User: The target is LolA, the outer membrane lipoprotein carrier protein of Weeksella virosa, and the binder is a nanobody.

Target sequence: MKKLAILFLVLLATFSLAQNRMSYNEIINFKKSVKTEMNKINTFSATFTETKHLSFLKKPTVSKGKFYLQNPNKVLWQYTSPSKTSVIFVDNKITLKQANKSKTTDLSRQKNFAQLNALIIGSFNGDLFDNPAFESDFYTNTKGFLVRLMPKSKTAKKYLKRIELQFDKQVDMVSEVKLIEPSNDYTQILFSNKSINPNISPSIFRP

Starting nanobody: QVQLVESGGGLVQPGRSLRLSCAASGYEIFLSRSAWYRQAPGKQRELVASIAINEATVYADSVKGRFTISRDNGKNTVYLQMNSLKPEDTAVYYCNVYYGAYWGQGTQVTVSS

Co-folded model of the target and the binder:
Amino acid sequence: MKKLAILFLVLLATFSLAQNRMSYNEIINFKKSVKTEMNKINTFSATFTETKHLSFLKKPTVSKGKFYLQNPNKVLWQYTSPSKTSVIFVDNKITLKQANKSKTTDLSRQKNFAQLNALIIGSFNGDLFDNPAFESDFYTNTKGFLVRLMPKSKTAKKYLKRIELQFDKQVDMVSEVKLIEPSNDYTQILFSNKSINPNISPSIFRP
Amino acid sequence: QVQLVESGGGLVQPGRSLRLSCAASGYEIFLSRSAWYRQAPGKQRELVASIAINEATVYADSVKGRFTISRDNGKNTVYLQMNSLKPEDTAVYYCNVYYGAYWGQGTQVTVSS
């Protein structure tokens, strides 16, 4: 009983140790690496796969599209499947565009959402770690580096439990984003076919 | 202050239809996922349908093909069209937005002969 209980506790601990907490110096070096690589990026594009894991479903739902960035502050999430929808962030505004219809709102009137968007944009322009709305934990794992971001405010905690950002060992940009809700439902976004500094027409960011 | 007001519930015979509405104020519904939940007497609250920012929809198996979730971003309103209603659909229906942060007061749907 005691030896079996000890073995069981060690097995639980090894599952926890699949992600190793970074030391202070490792965090400093990681942050420097991210900032250095992001400073090289003026434009960025990737394919993304978004899966939603809802507790009442046996299978996740899947959406696909293309992601475009023009530093410092232009972002497009262009969903191509299951339906064509564009989410555009330009000039502190968010626009949802579907078919010939669009709706725009000012992010200054949506402060909690603006902070989440600034975190996502910050991962591509080197400002990721300076967002005071979040507490950060840093880990290494077999894929590279994992950053966990927990919101500080009571209001933000109502809709967001944490954000997890996975970086590859090369640390050139985030490869996976996971958004975890208080219910433990979560959205996972995987980036592939990454292109650094492609030519991007400014017109794709128009509302 | 975010407020959600559900309407459109009632007493109906099996096989009939109802349309539920959830009017939101103080929050733009297009910014997040919107959902309908229900709770029958003596049961846990369960998800009925959800609609994502990109309009992707998800339905519980028990309502697939009978219920349709939609939204009108201009009217800031989420809808649930409920067709071919069954006694098993009897419940209080709740609107939920902003990833679970905001809930409506609920509207009663009763399906009986």

Where does the nanobody sit?

Advisor: It lies across target strands bearing Y79, T85, I94, L96 and K103, reaching helical residues F113 and Y159 and a loop carrying F56 and L57. Numbering runs sequentially along each chain, without an antibody scheme. Every structure here, and every gain, loss or lack of change, is a computational estimate rather than a measurement.

User: What does A52H do in the nanobody's CDR2?

Advisor: A52H is predicted to be beneficial. Alanine only grazes the target's K52, whereas histidine hydrogen-bonds to the target's E50 and rests against its Y79. A polar ring probably suits a spot offering both an acid and an aromatic neighbor. This mutant becomes the parent sequence.

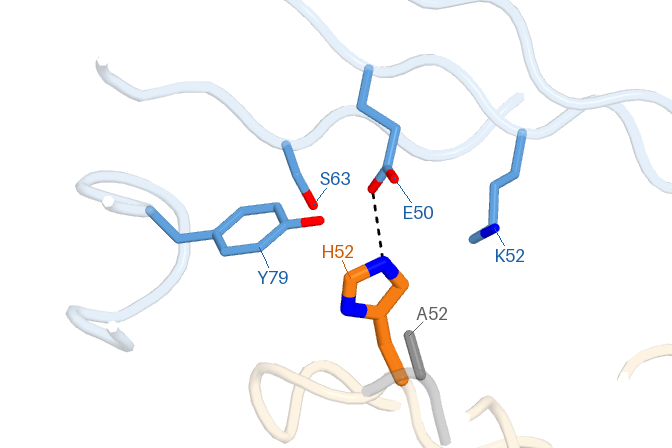
A52H near target E50, K52, S63 and Y79, with the old side chain gray, the new one orange and target residues blue. Throughout, dashed lines are the polar contacts of just the one model drawn; the text goes by what most predictions agree on, which may be fewer bonds.

User: How about L31V/E55K, in CDR1 and CDR2?

Advisor: The pair is expected to hurt, so the parent sequence stays. Valine keeps leucine's contacts with target I94 and F113 but no longer reaches Q110. Lysine lies against target Q98, as glutamate does. Shortening position 31 may loosen the fit, but either mutation could be responsible.

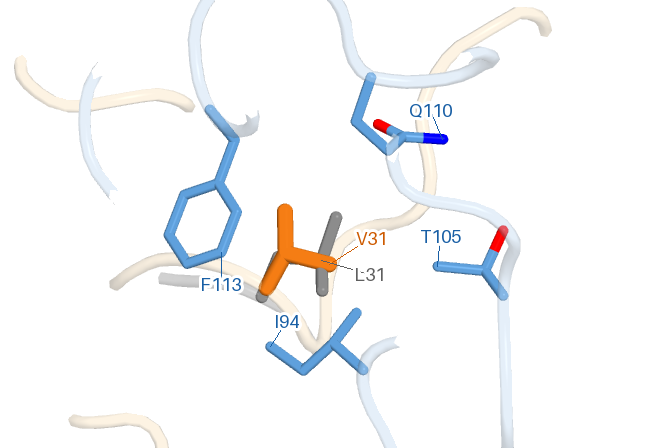
L31V with target I94, T105, Q110 and F113.

User: And F30W in CDR1?

Advisor: It is computed to be unfavorable and is dropped. Phenylalanine touches target L96, K103 and T105, and tryptophan adds I94 and T104. However, the binder's E28 loses its salt bridge to K103, which may cancel any benefit from the larger ring.

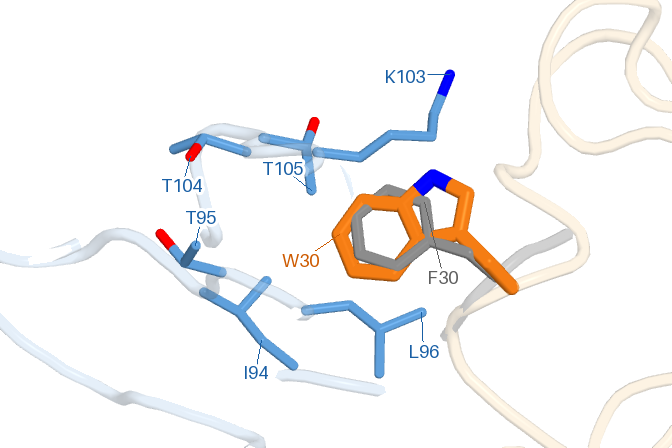
F30W among target I94, L96, K103, T104 and T105.

User: What happens with Y98F in CDR3?

Advisor: Y98F is expected to help. Tyrosine hydrogen-bonds to the backbone of target N112 and F113. Phenylalanine gives up those bonds but keeps the ring against N112, F113 and Y159, suggesting that this largely aromatic patch prefers a nonpolar ring. The binder's I53 also gains a backbone hydrogen bond to target Q98. Y98F joins A52H in the parent sequence.

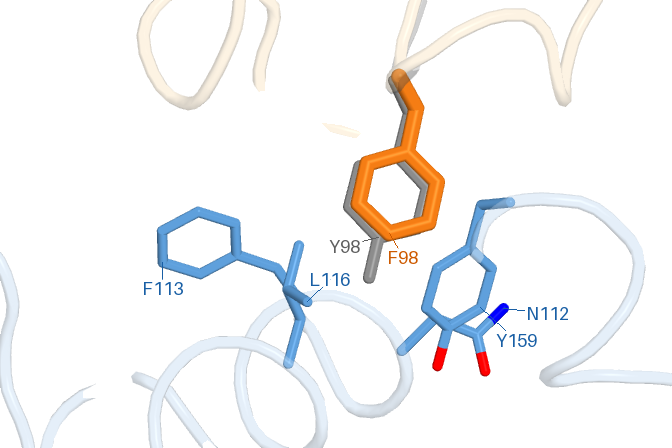
Y98F beside target N112, F113, L116 and Y159.

User: What about Y27F/Y102R, in CDR1 and CDR3?

Advisor: This mutant is predicted to be strongly deleterious and is set aside. Either ring at position 27 only brushes target Q110. At 102, tyrosine's hydrogen bond to target N112 disappears, and arginine brings a positive charge near target K158. Repulsion is a plausible cause, though the mutations are not separated.

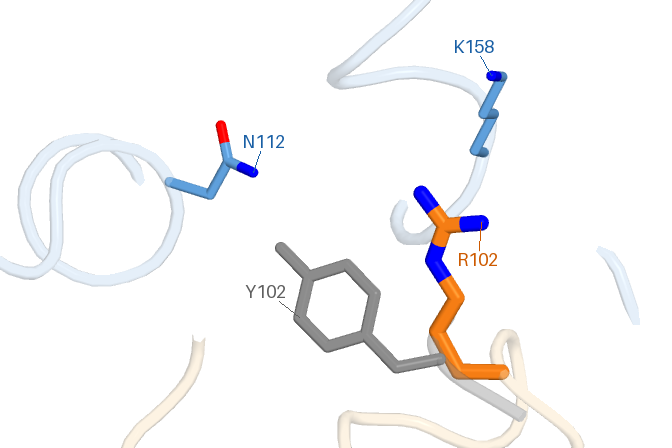
Y102R with target N112 and K158.

User: How does F30W/L31V fare?

Advisor: It is expected to hurt greatly, and neither mutation is kept. Tryptophan touches the same target residues as phenylalanine, while valine retains I94 but loses the target's T105, Q110 and F113. The salt bridge from binder E28 to target K103 also breaks. Extra bulk at 30 apparently cannot replace leucine's reach at 31.

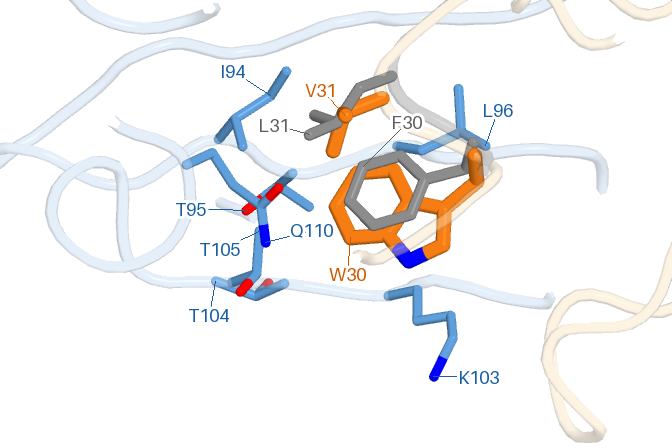
F30W/L31V near target I94, L96, K103, T105 and Q110.

User: And L31F/N54F, in CDR1 and CDR2?

Advisor: The prediction is that this is severely damaging, so it is discarded. In the parent sequence, L31 nestles against target I94 and F113, and N54 hydrogen-bonds to target S63. The mutant cannot be placed reliably on the target, so its contacts are unknown. Crowding by either ring is only a guess.

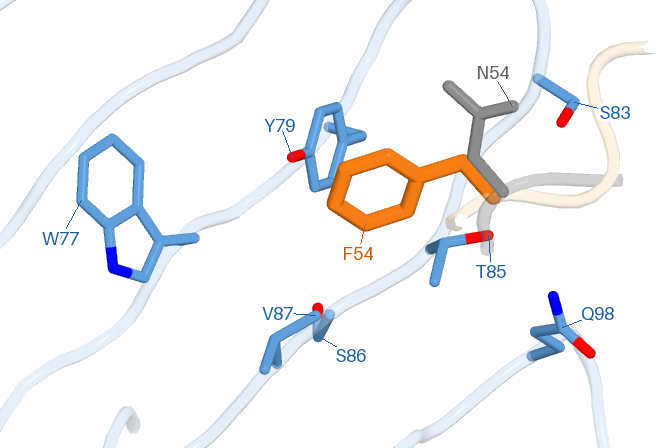
N54F, overlaid on the parent sequence's pose, near target Y79, S83, T85 and V87.

User: What does I53F do in CDR2?

Advisor: I53F is computed to be highly unfavorable and is not retained. Isoleucine touches target Y79, and phenylalanine extends to T85, V87 and L96. Meanwhile, binder H52 loses Y79, and framework residues Y37 and L47 lose the target's F56 and L57. The ring may win local contacts by displacing the rest of the nanobody.

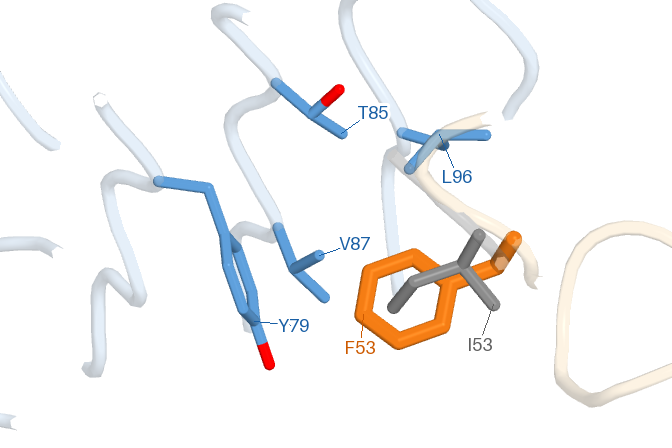
I53F among target Y79, T85, V87 and L96.

User: What about N54Y?

Advisor: It is predicted to be deleterious, leaving the parent sequence unchanged. Tyrosine keeps target Y79 and T85 and spreads onto K52 and P82, but touches S63 without asparagine's hydrogen bond. The bond from binder H52 to target E50 also goes. The ring may be too bulky for this polar corner.

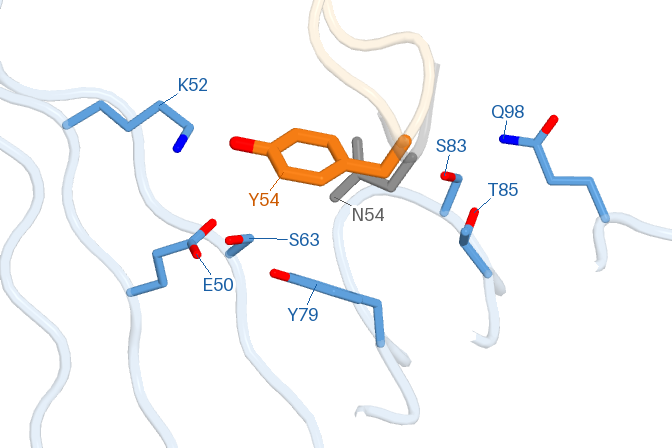
N54Y near target E50, K52, S63, Y79 and T85.

User: How does F98H compare?

Advisor: F98H is expected to hurt badly, so phenylalanine stays. Histidine holds on to target Y159 but loses N112 and F113. Being smaller and more polar than either phenylalanine or tyrosine, it probably fills this patch less well.

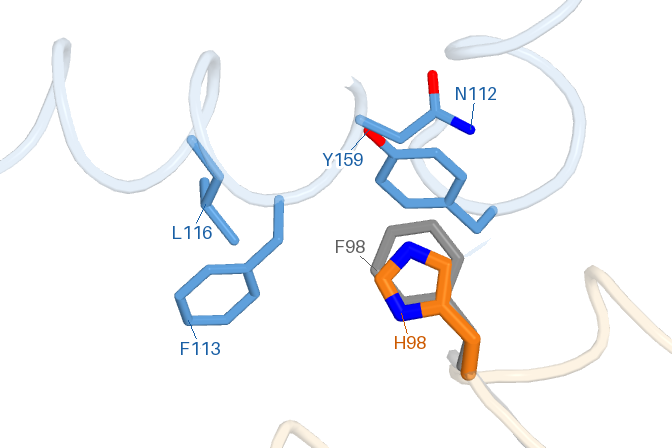
F98H with target N112, F113, L116 and Y159.

User: And N54L?

Advisor: This one is predicted to be very damaging and is rejected. Leucine preserves the contacts with target Y79 and T85 and the backbone bond to S83, but cannot hydrogen-bond to S63. Binder H52 also slips off Y79. Since leucine is not much larger than asparagine, polarity probably matters here too.

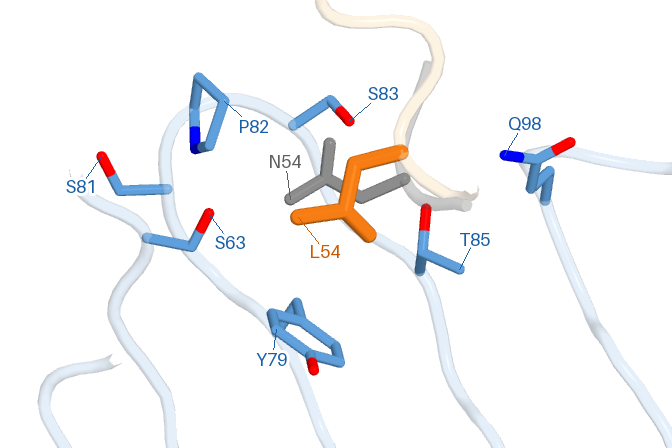
N54L near target S63, Y79, S83 and T85.

User: What comes of L31P/I53Q?

Advisor: It is computed to be very unfavorable and goes no further. Leucine normally meets target I94 and F113, and isoleucine meets Y79, but the mutant has no dependable modelled position from which to read contacts. Proline could distort CDR1, or glutamine could be too polar for its surroundings.

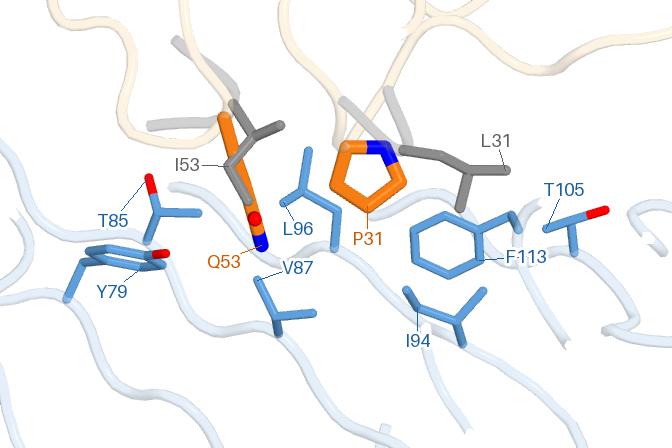
L31P/I53Q, overlaid on the parent sequence's pose, near target Y79, V87, I94, L96 and F113.

User: What about A56Q/V58A in CDR2?

Advisor: The pair is predicted to be advantageous. Glutamine keeps alanine's contact with target P82 and adds hydrogen bonds to S63 and the backbone of V62. Alanine at 58 retains target L57 but gives up T61, and binder A60 now meets target F56. The new bonds may help anchor CDR2, though neither mutation can be credited alone. Both enter the parent sequence.

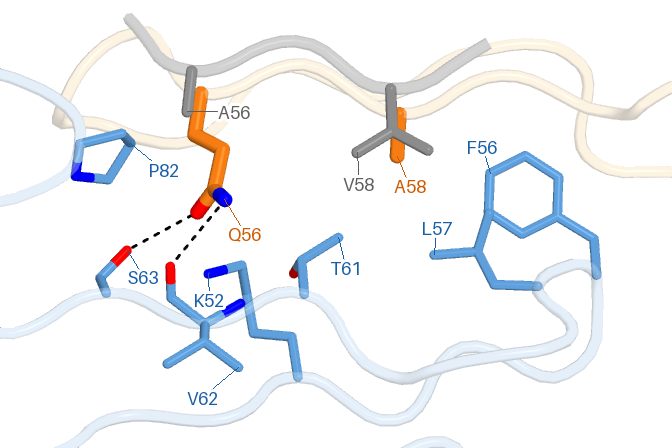
A56Q/V58A near target F56, L57, T61, V62, S63 and P82.

User: How does F30W/A101G, in CDR1 and CDR3, do?

Advisor: It is predicted to be neutral and is not adopted. Tryptophan covers the same target residues as phenylalanine, again without the salt bridge from binder E28 to target K103. Glycine has only a faint contact with target Y159, where alanine rests. The contacts do not explain why these losses cost so little.

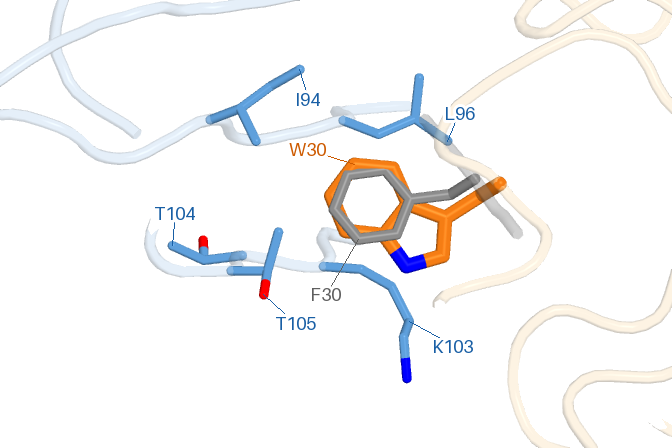
F30W against target I94, L96, K103, T104 and T105.

User: And G100L in CDR3?

Advisor: G100L is expected to hurt, so glycine remains. Glycine skims target K158, and leucine makes only glancing contact with K158, E181 and S183, while binder A60 loses target F56. A greasy side chain probably finds little to bury against these polar neighbors.

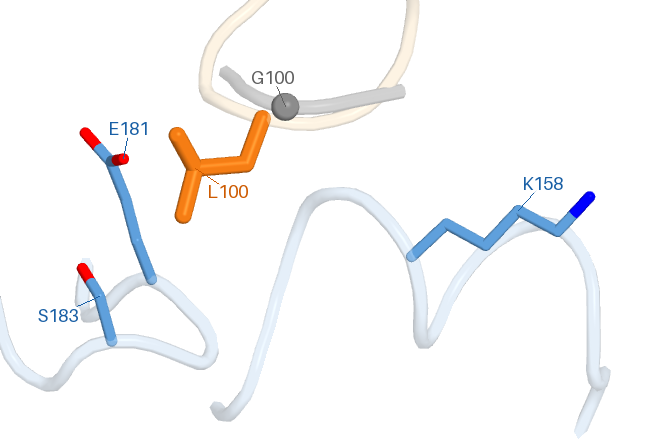
G100L near target K158, E181 and S183.

User: What does E55L do?

Advisor: It is predicted to be tolerated, with no clear gain, and the parent sequence stands. Leucine still leans on target Q98 but lacks glutamate's hydrogen bond to it. That bond seems dispensable, or is offset by new contacts from binder R33 and L47 to target L54.

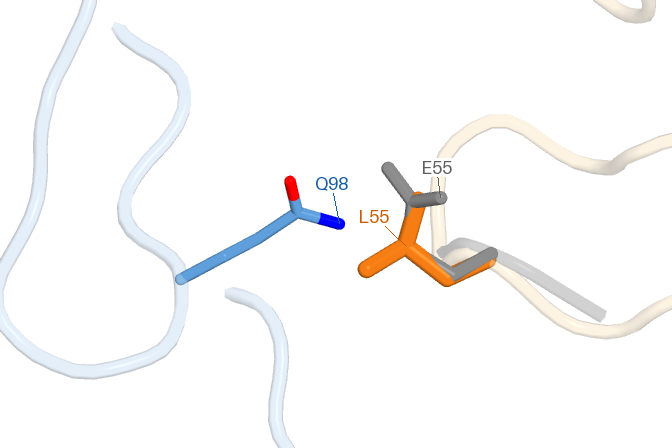
E55L beside target Q98.

User: What about N54T/G100Q?

Advisor: The computed effect is neutral, and the pair is not carried forward. Threonine keeps target Y79 and T85 but loses the hydrogen bond to S63. Glutamine goes beyond glycine's slight touch on target K158, hydrogen-bonding to E181 and contacting P182 and S183. A small polar residue may suffice at 54, especially with binder Q56 available to S63, or the two mutations may offset each other.

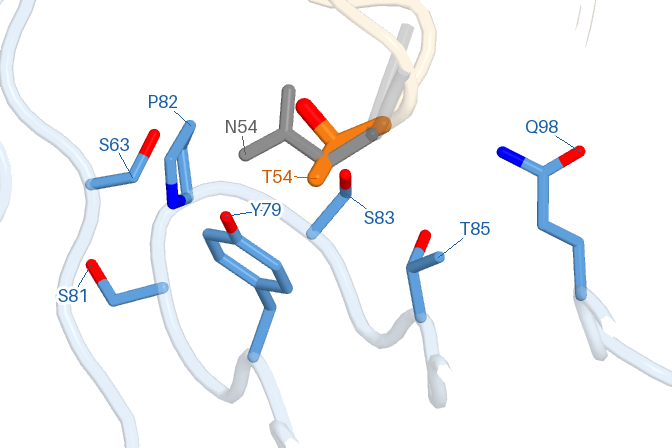
N54T near target S63, Y79, S83 and T85.

User: And F30W/E55L?

Advisor: This mutant is expected to make little difference and is not kept. Tryptophan matches phenylalanine's target contacts, and leucine touches target Q98 without a hydrogen bond. Binder E28 again loses its salt bridge to target K103, while binder N73 gains a contact there. The contacts leave it unclear why tryptophan is tolerated here but not alone in the earlier parent sequence.

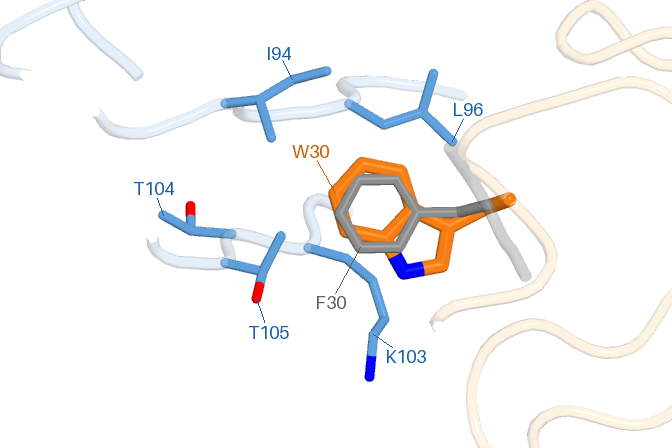
F30W with target I94, L96, K103, T104 and T105.

User: Which design comes out best overall?

Advisor: The one carrying A52H/A56Q/V58A/Y98F. It is predicted to be far more favorable than the starting nanobody, and its modelled interface is a confident one.

Final nanobody: QVQLVESGGGLVQPGRSLRLSCAASGYEIFLSRSAWYRQAPGKQRELVASIHINEQTAYADSVKGRFTISRDNGKNTVYLQMNSLKPEDTAVYYCNVFYGAYWGQGTQVTVSS

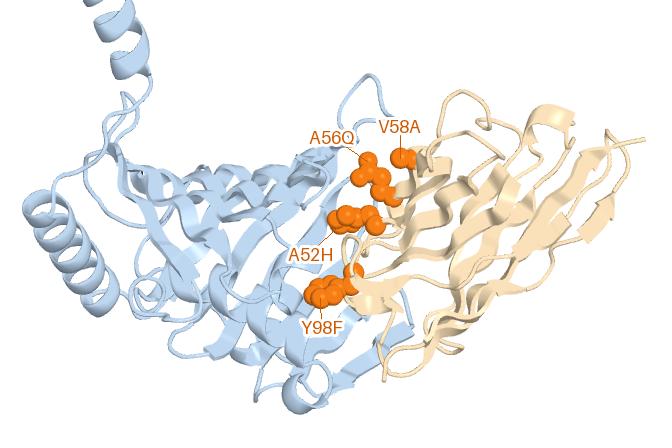
The whole final complex, with the target pale blue, the binder pale orange and side chains that differ from the start as orange spheres.

User: What does this target want from a binder?

Advisor: The predictions favor nonpolar contacts from CDR1 and CDR3, with polar ones from CDR2. Binder F30 and L31 cover the target surface around I94, L96 and F113, and phenylalanine at 98 suits the target's F113, L116 and Y159 better than tyrosine or histidine does.

In CDR2, they favor histidine at 52 facing target E50 and Y79, isoleucine at 53, a small polar residue at 54, and glutamine at 56 reaching target V62 and S63, together with alanine at 58. Position 55 accepts glutamate or leucine. Binder E28, R33 and D61 form modelled salt bridges with target K103, E181 and K158's distant counterpart K58, respectively, though none is mutated directly.

The predictions disfavor phenylalanine at 53, bulky or greasy residues at 54, and leucine at 100, while tryptophan at 30 never brings a gain. Replacing L31, or placing arginine at 102 near target K158, also looks risky, although that evidence comes only from paired mutations.